# Tuning a nanobody against a CI-like repressor

The target is a CI-like repressor.

Target sequence: MDIDRIIARIRELMDRRGMQITTLADRAGIARPAMSRLLGGKVKNPTLDTLDNIAKALEVPTRELFPPEDSEIKGYIEMDEKVIVVKSRADLERIIEGQKE

Starting nanobody, numbered sequentially along the chain: QVKLQESGGGLVQPGGSLRLSCASSVPISSLLFMGWYRQAPGKQRELVAGIFDTGRTHYADSVKGRFTISRDDAKNTVFLQMNSLTTEDTAVYYCNALLLRLERIRAYWGQGTQVTVSS

Modelled complex:
Amino acid sequence: MDIDRIIARIRELMDRRGMQITTLADRAGIARPAMSRLLGGKVKNPTLDTLDNIAKALEVPTRELFPPEDSEIKGYIEMDEKVIVVKSRADLERIIEGQKE
Amino acid sequence: QVKLQESGGGLVQPGGSLRLSCASSVPISSLLFMGWYRQAPGKQRELVAGIFDTGRTHYADSVKGRFTISRDDAKNTVFLQMNSLTTEDTAVYYCNALLLRLERIRAYWGQGTQVTVSS
Repeated sequence: MDIDRIIARIRELMDRRGMQITTLADRAGIARPAMSRLLGGKVKNPTLDTLDNIAKALEVPTRELFPPEDSEIKGYIEMDEKVIVVKSRADLERIIEGQKE
Repeated sequence: QVKLQESGGGLVQPGGSLRLSCASSVPISSLLFMGWYRQAPGKQRELVAGIFDTGRTHYADSVKGRFTISRDDAKNTVFLQMNSLTTEDTAVYYCNALLLRLERIRAYWGQGTQVTVSS
């Protein structure tokens, strides 16, 4: 489990909603010190129930707390006033590295 | 949403070394990519080195063997160790990060730090 990436996503969702850590803890039913430890990176293996409760408090599906799978790395990037379509992880790497075929 | 703070630039003699740092306001493990670009006067910004979320690194041919990118997740910081510097390395160095959100990959940039290699 890549807890640091999960924590980063939780913090981003909180920021988007203007939600303080104490509000998240209260809504998730998690003690405020325990939430602080989790978001501070002190908890390496939170339970799925804990993550589910956090996701519910943030009003997102639990999967939104996890890093994207390779199949989810698709969409578009805005770079230098251009829109570049990204079809895969390999495509993203090619675009960033500027490789020619 | 992502703020990047660069440090470590300065004046150095040819053959010298510098270490650039880029601190992120979010855990760097949440980013698809962090990297360093540079821009010399009258030239286009170019990718120097980068590190992907998978740990894979990339280097421009002009810096391979001299520069090393690394990350410290506990400090939310990416480093660029620059050795064997030449005057051709003189440029403003910019930290860059990519974040994937809802089918959009957003680029964030630092303010830039000047590196000057001169006798």

Every structure and binding effect here is a computational prediction, with no laboratory measurement behind it.

## 1. What does Ile105Leu do in CDR3?

Result: Predicted affinity falls. In the parent sequence, Ile105 forms a backbone hydrogen bond with target Tyr76 and packs against target Ile77 and Val86. The leucine design has no reliable pose. Isoleucine branches close to the backbone, which may suit pairing with a target strand.

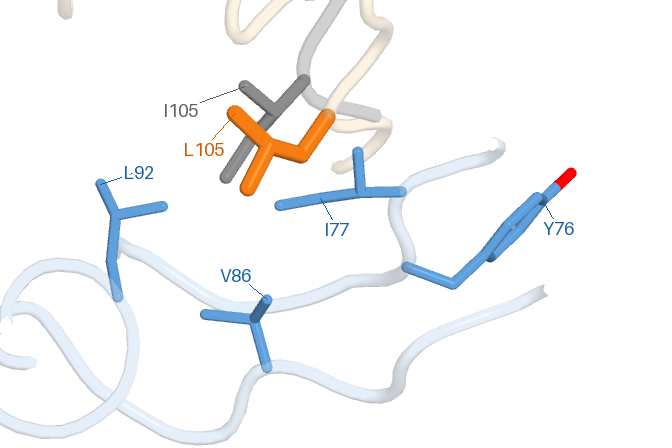
Ile105Leu near target Tyr76, Ile77, Val86 and Leu92, with the old side chain gray, the new one orange and target residues blue. Dashes in these pictures mark polar contacts in a single prediction; some don't hold up in repeat predictions, and the text doesn't count them.

## 2. How does Arg56Tyr fare in CDR2?

Result: Predicted affinity drops. The binder's Arg56 forms salt bridges with Glu93 and Glu97 on a target helix. Tyrosine cannot supply that positive charge, which may be why the design finds no convincing placement.

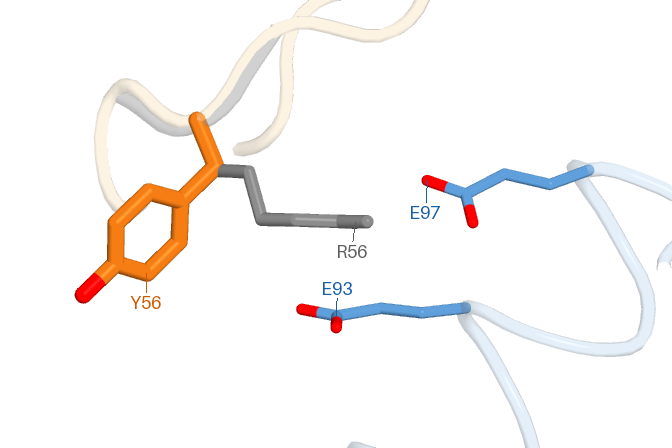
Arg56Tyr overlaid on the parent pose, beside target Glu93 and Glu97.

## 3. What follows from Phe33Arg + Thr54Asn + Ile105Arg, one change in each CDR?

Result: Predicted affinity falls, and the pose is uncertain. In the parent sequence, Phe33 rests on target Ile96, Thr54 on target Arg89, and Ile105 on target Ile77 and Val86. Putting charges at two hydrophobic contacts is plausibly costly, but the three effects cannot be separated.

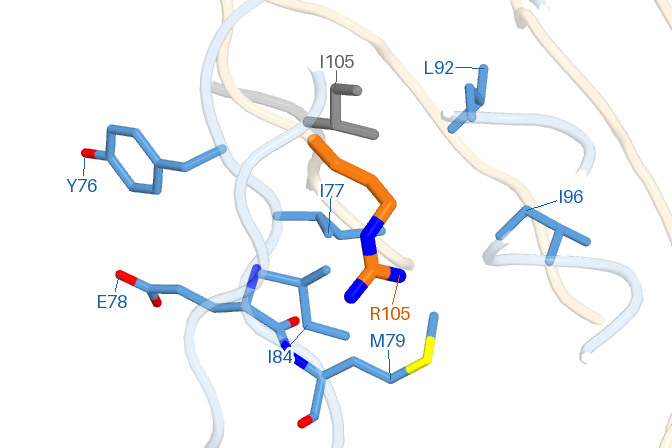
Ile105Arg overlaid on the parent pose, near target Tyr76, Ile77, Glu78 and Met79.

## 4. What happens with Asp53Leu in CDR2?

Result: The change lowers predicted affinity. The binder's Asp53 pairs with two target arginines, Arg5 and Arg89. Leucine offers them neither charge nor hydrogen bonds, a likely reason that no dependable pose emerges.

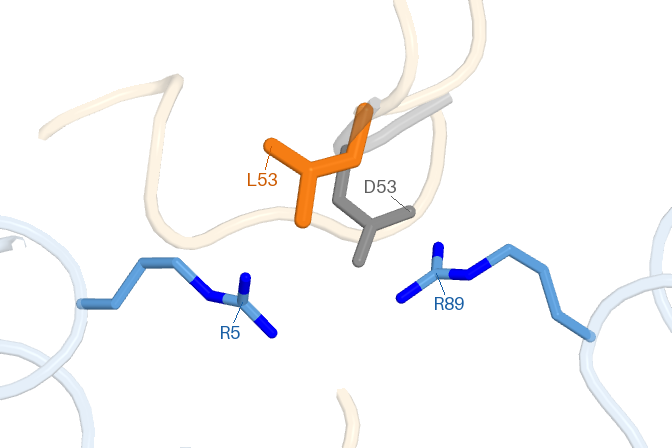
Asp53Leu beside target Arg5 and Arg89.

## 5. How does Leu98Gly play out in CDR3?

Result: Predicted affinity goes down, with no trustworthy pose. The binder's Leu98 packs against target Ile96. Glycine removes the side chain and makes the backbone more flexible, and either could unsettle this hydrophobic contact.

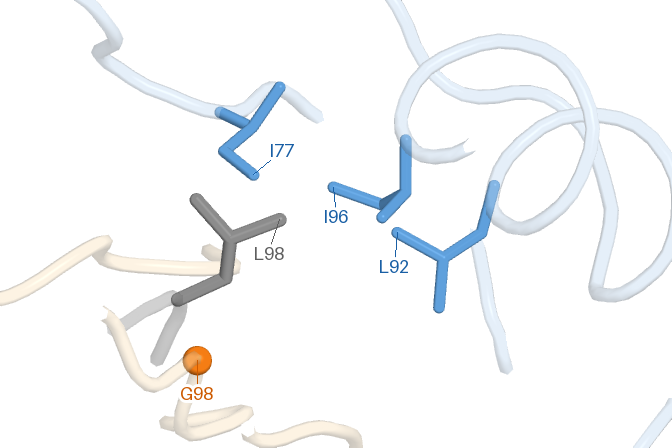
Leu98Gly near target Ile77, Leu92 and Ile96.

## 6. What does Phe33Leu do in CDR1?

Result: Predicted affinity falls. The binder's Phe33 also lies against target Ile96. Leucine is still hydrophobic, yet the design cannot be placed with confidence, suggesting that the ring's size or flat shape matters.

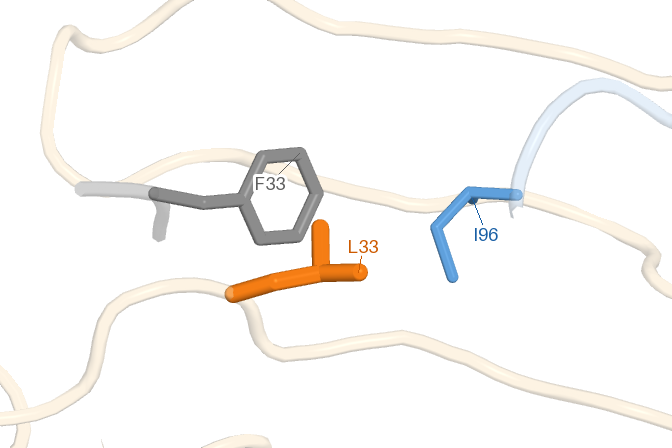
Phe33Leu beside target Ile96.

## 7. How does His58Gln fare in CDR2?

Result: Predicted affinity rises, and this design becomes the parent sequence. Glutamine packs against target Glu97 just as histidine does, so that contact does not explain the gain.

Elsewhere, binder Leu32 reaches target Ile73, framework Tyr37 meets target Gln99, and framework Arg38 forms a salt bridge with target Glu101. These may outweigh the losses, which include the bridge from binder Arg56 to target Glu97.

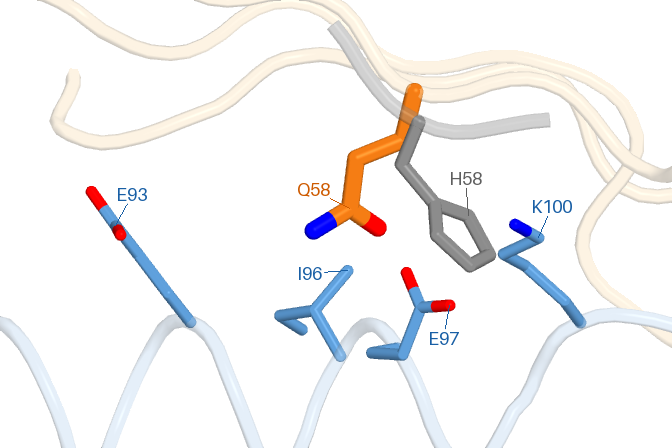
His58Gln among target Glu93, Ile96, Glu97 and Lys100.

## 8. What comes of Ser30Val in CDR1?

Result: Predicted affinity holds about level, and the parent sequence stays. The binder's serine only grazes target Glu12, whereas valine packs along the target helix at Ala8, Arg9 and Glu12. More contact does not necessarily bring a predicted gain.

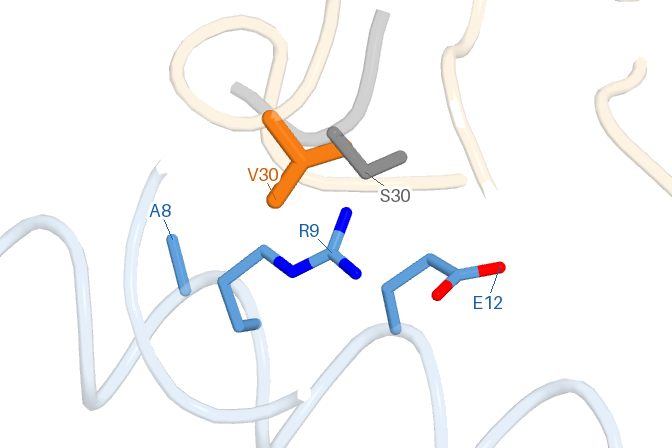
Ser30Val beside target Ala8, Arg9 and Glu12.

## 9. What happens with Ala107Arg in CDR3?

Result: Predicted affinity falls sharply, leaving no reliable pose. The binder's Ala107 sits at the edge of contact with target Glu78 and Met79. Arginine might seem a natural partner for the glutamate, but it may be too long or too polar for this spot.

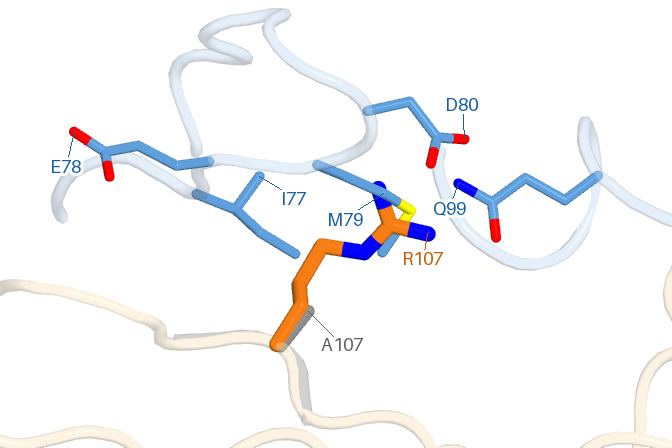
Ala107Arg overlaid on the parent pose, near target Ile77, Glu78, Met79 and Asp80.

## 10. How does Leu98Phe fare in CDR3?

Result: There is a large fall in predicted affinity. Leucine's packing against target Ile96 gives way to an uncertain pose. Since glycine also fares worse here, the site seems to call for a medium-sized hydrophobic side chain.

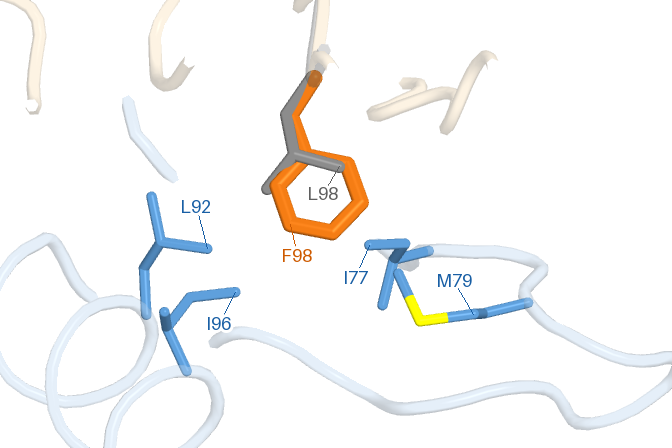
Leu98Phe overlaid on the parent pose, among target Ile77, Met79, Leu92 and Ile96.

## 11. What follows from Val26Ala + Ser30Val + Leu100Phe, in CDR1 and CDR3?

Result: Predicted affinity rises sharply, and all three changes enter the parent sequence. Binder residue 26, previously without a steady contact, now brushes target Glu12, while Val30 packs against target Arg9 and Glu12. The binder's Phe100 keeps leucine's contacts with target Pro68 and Ile73 and adds Glu72, perhaps because a ring covers more surface.

Binder Arg45 also gains a salt bridge to target Asp80, and Arg101 gains contacts with target Leu13 and the Arg9 backbone. Ser30Val alone is about neutral, so the gain probably needs at least one of the other changes, though neither is isolated.

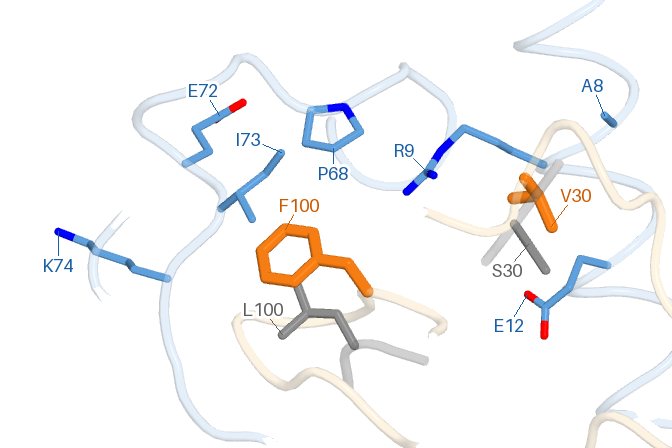
Leu100Phe and Ser30Val with target Arg9, Glu12, Pro68, Glu72 and Ile73.

## 12. What does Asp53Gln do in CDR2?

Result: Predicted affinity drops steeply, and no convincing pose remains. Glutamine is polar, but it lacks the charge behind aspartate's salt bridges to target Arg5 and Arg89. Polarity alone appears insufficient.

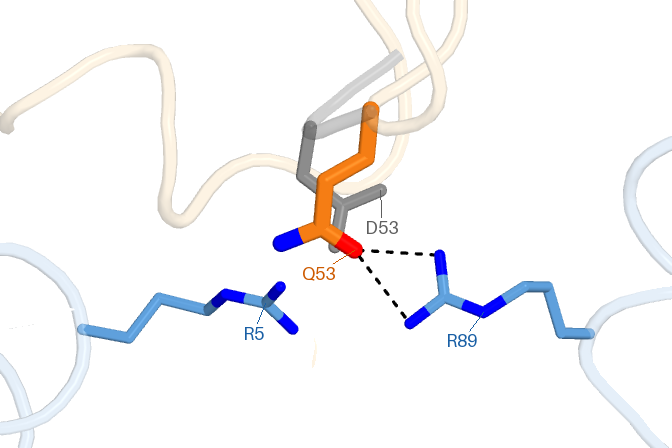
Asp53Gln beside target Arg5 and Arg89.

## 13. How does Ala107Asp play out in CDR3?

Result: Predicted affinity falls. Like alanine, aspartate makes only glancing contact with target Ile77, Glu78 and Met79, and binder Gln58 loses a hydrogen bond to the backbone of target Glu93. With arginine also unfavorable, charge of either sign seems ill-suited beside this partly hydrophobic strand.

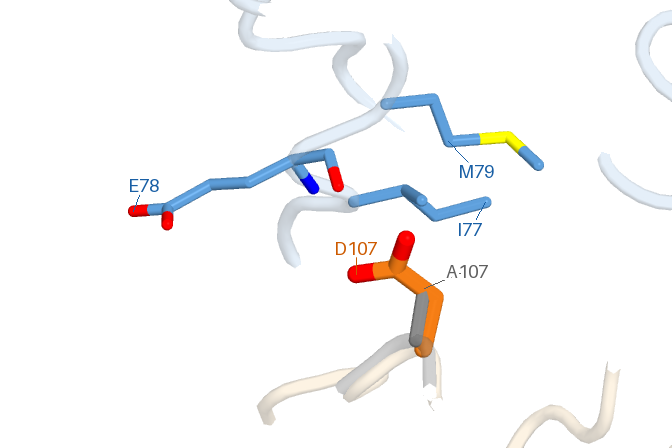
Ala107Asp beside target Ile77, Glu78 and Met79.

## 14. What comes of Asp53Arg + Asn96Met + Leu102His, in CDR2 and CDR3?

Result: Predicted affinity falls a long way, and the pose is unresolved. In the parent sequence, Asn96 just reaches target Met79, while Leu102 packs against target Glu64 and hydrogen-bonds to it through the backbone. Reversing the charge at binder position 53 could repel target Arg5 and Arg89, although the other changes may contribute.

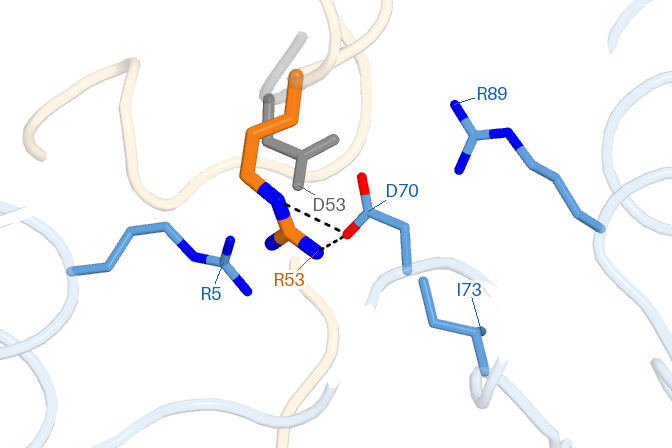
Asp53Arg near target Arg5, Asp70, Ile73 and Arg89.

## 15. What happens with Ser29Thr + Asp53Asn + Leu102Ile, one change in each CDR?

Result: The combination greatly lowers predicted affinity. Binder residue 29 remains marginal to the interface. The binder's Asn53 has a hydrogen bond to target Arg89 in place of two salt bridges, and Ile102 packs against target Arg16 instead of Glu64. Binder Val30 also shifts from target Arg9 and Glu12 to Arg5. This design cannot show which change costs most.

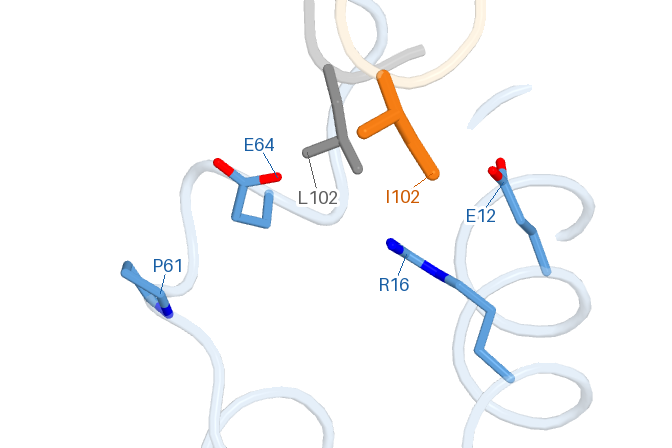
Leu102Ile among target Glu12, Arg16, Pro61 and Glu64.

## 16. How does Ala107Val fare in CDR3?

Result: Predicted affinity rises, and the change joins the parent sequence. Where alanine only skims the target strand, valine packs against its Ile77 and Met79. A compact, uncharged side chain appears to fill space that neither arginine nor aspartate suits.

Binder Leu98 also regains contact with target Ile96. The gain comes despite some losses, including the salt bridge from binder Asp53 to target Arg5.

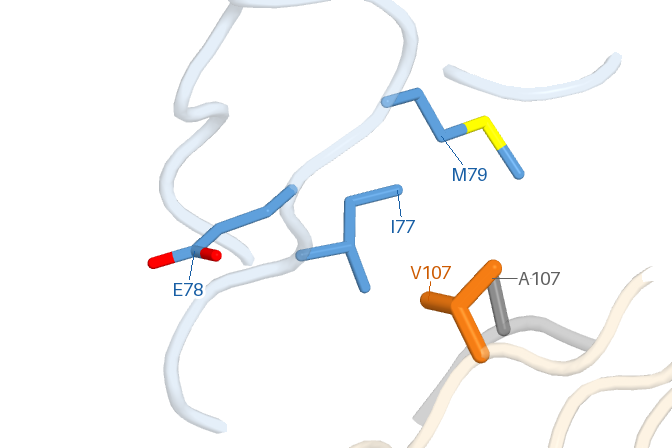
Ala107Val beside target Ile77, Glu78 and Met79.

## 17. What does Pro27Trp do in CDR1?

Result: Predicted affinity declines. The binder's proline rests on target Ala8 and Glu12, whereas tryptophan lies against target Arg11, and binder Val107 loses contact with target Met79. The small, rigid proline may seat the loop better on this helix.

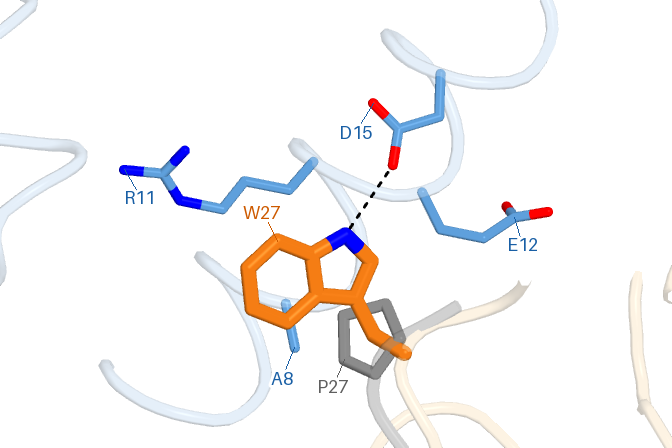
Pro27Trp near target Ala8, Arg11, Glu12 and Asp15.

## 18. What follows from Asp53Asn alone in CDR2?

Result: Predicted affinity falls sharply. Asparagine is nearly the same shape as aspartate, but it reduces the salt bridge with target Arg89 to a hydrogen bond. Other contacts shift too, and binder Arg45 loses its bridge to target Asp80. Every replacement tried at position 53 removes the negative charge and accompanies a fall, pointing to that charge as the important feature.

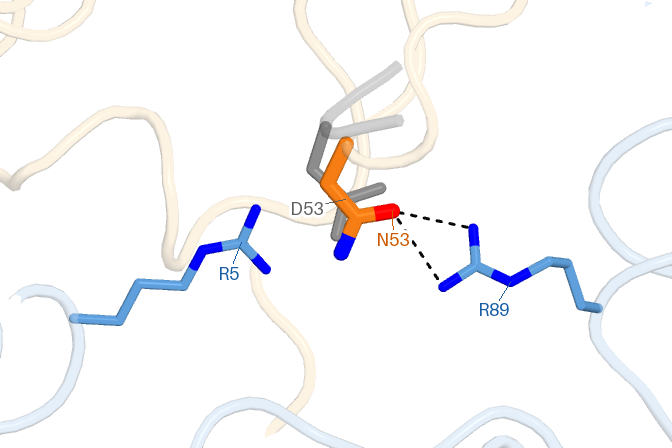
Asp53Asn beside target Arg5 and Arg89.

## 19. How does Arg101Phe play out in CDR3?

Result: Predicted affinity drops steeply. The binder's Arg101 forms salt bridges with target Glu12 and Glu64, hydrogen-bonds to the backbones of target Arg9 and Glu64, and packs against target Leu13. Phenylalanine keeps only the Leu13 contact. The polar network seems worth more than relief from the like charge of target Arg9.

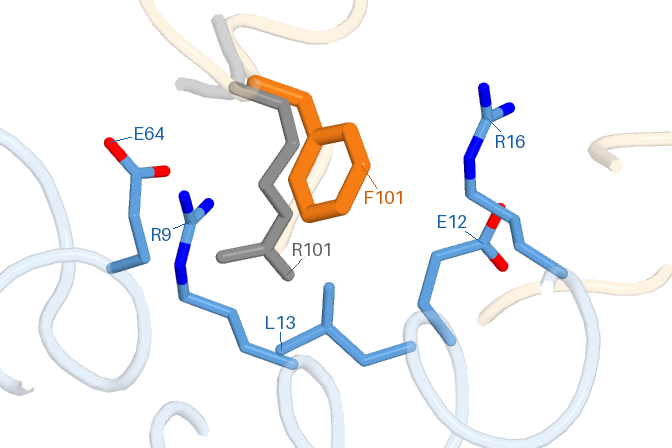
Arg101Phe among target Arg9, Glu12, Leu13, Arg16 and Glu64.

## What this target wants from a binder

The best design is design 16, which carries Val26Ala + Ser30Val + His58Gln + Leu100Phe + Ala107Val. Its modelled interface is confident, and its predicted affinity is far above that of the start.

Final sequence: QVKLQESGGGLVQPGGSLRLSCASSAPISVLLFMGWYRQAPGKQRELVAGIFDTGRTQYADSVKGRFTISRDDAKNTVFLQMNSLTTEDTAVYYCNALLFRLERIRVYWGQGTQVTVSS

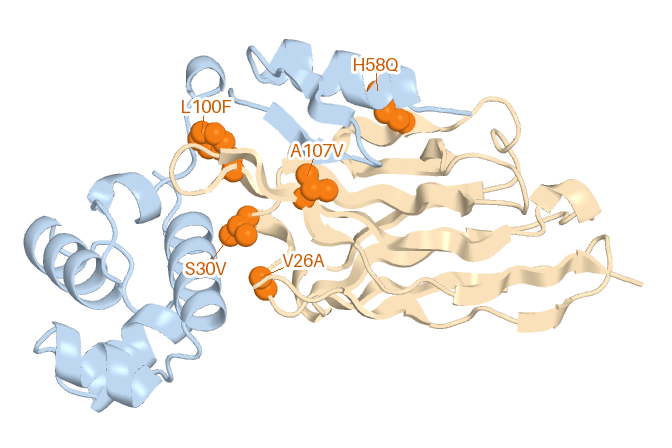
The whole final complex, with the target pale blue, the binder pale orange and side chains that differ from the start as orange spheres.

The predictions favor keeping three charged residues on the binder: Asp53 facing target Arg89, Arg56 facing target Glu93, and Arg101 between target Glu12 and Glu64.

They also favor closely fitted hydrophobic side chains. Binder Phe33 and Leu98 cover target Ile96, while the branched Ile105 and Val107 lie along the target strand around Ile77. Binder Pro27 suits the target helix at Ala8 and Glu12. Ala26, Val30 and Phe100 are favored as a set, and Gln58 is preferred to histidine for reasons that remain unclear.

On the binder, the predictions argue against removing those three charges, putting a charge at 107, adding a bulky ring at 27 or 98, or shrinking 33 or 98. Even similar-looking changes, such as Ile105Leu and Asp53Asn, lower predicted affinity.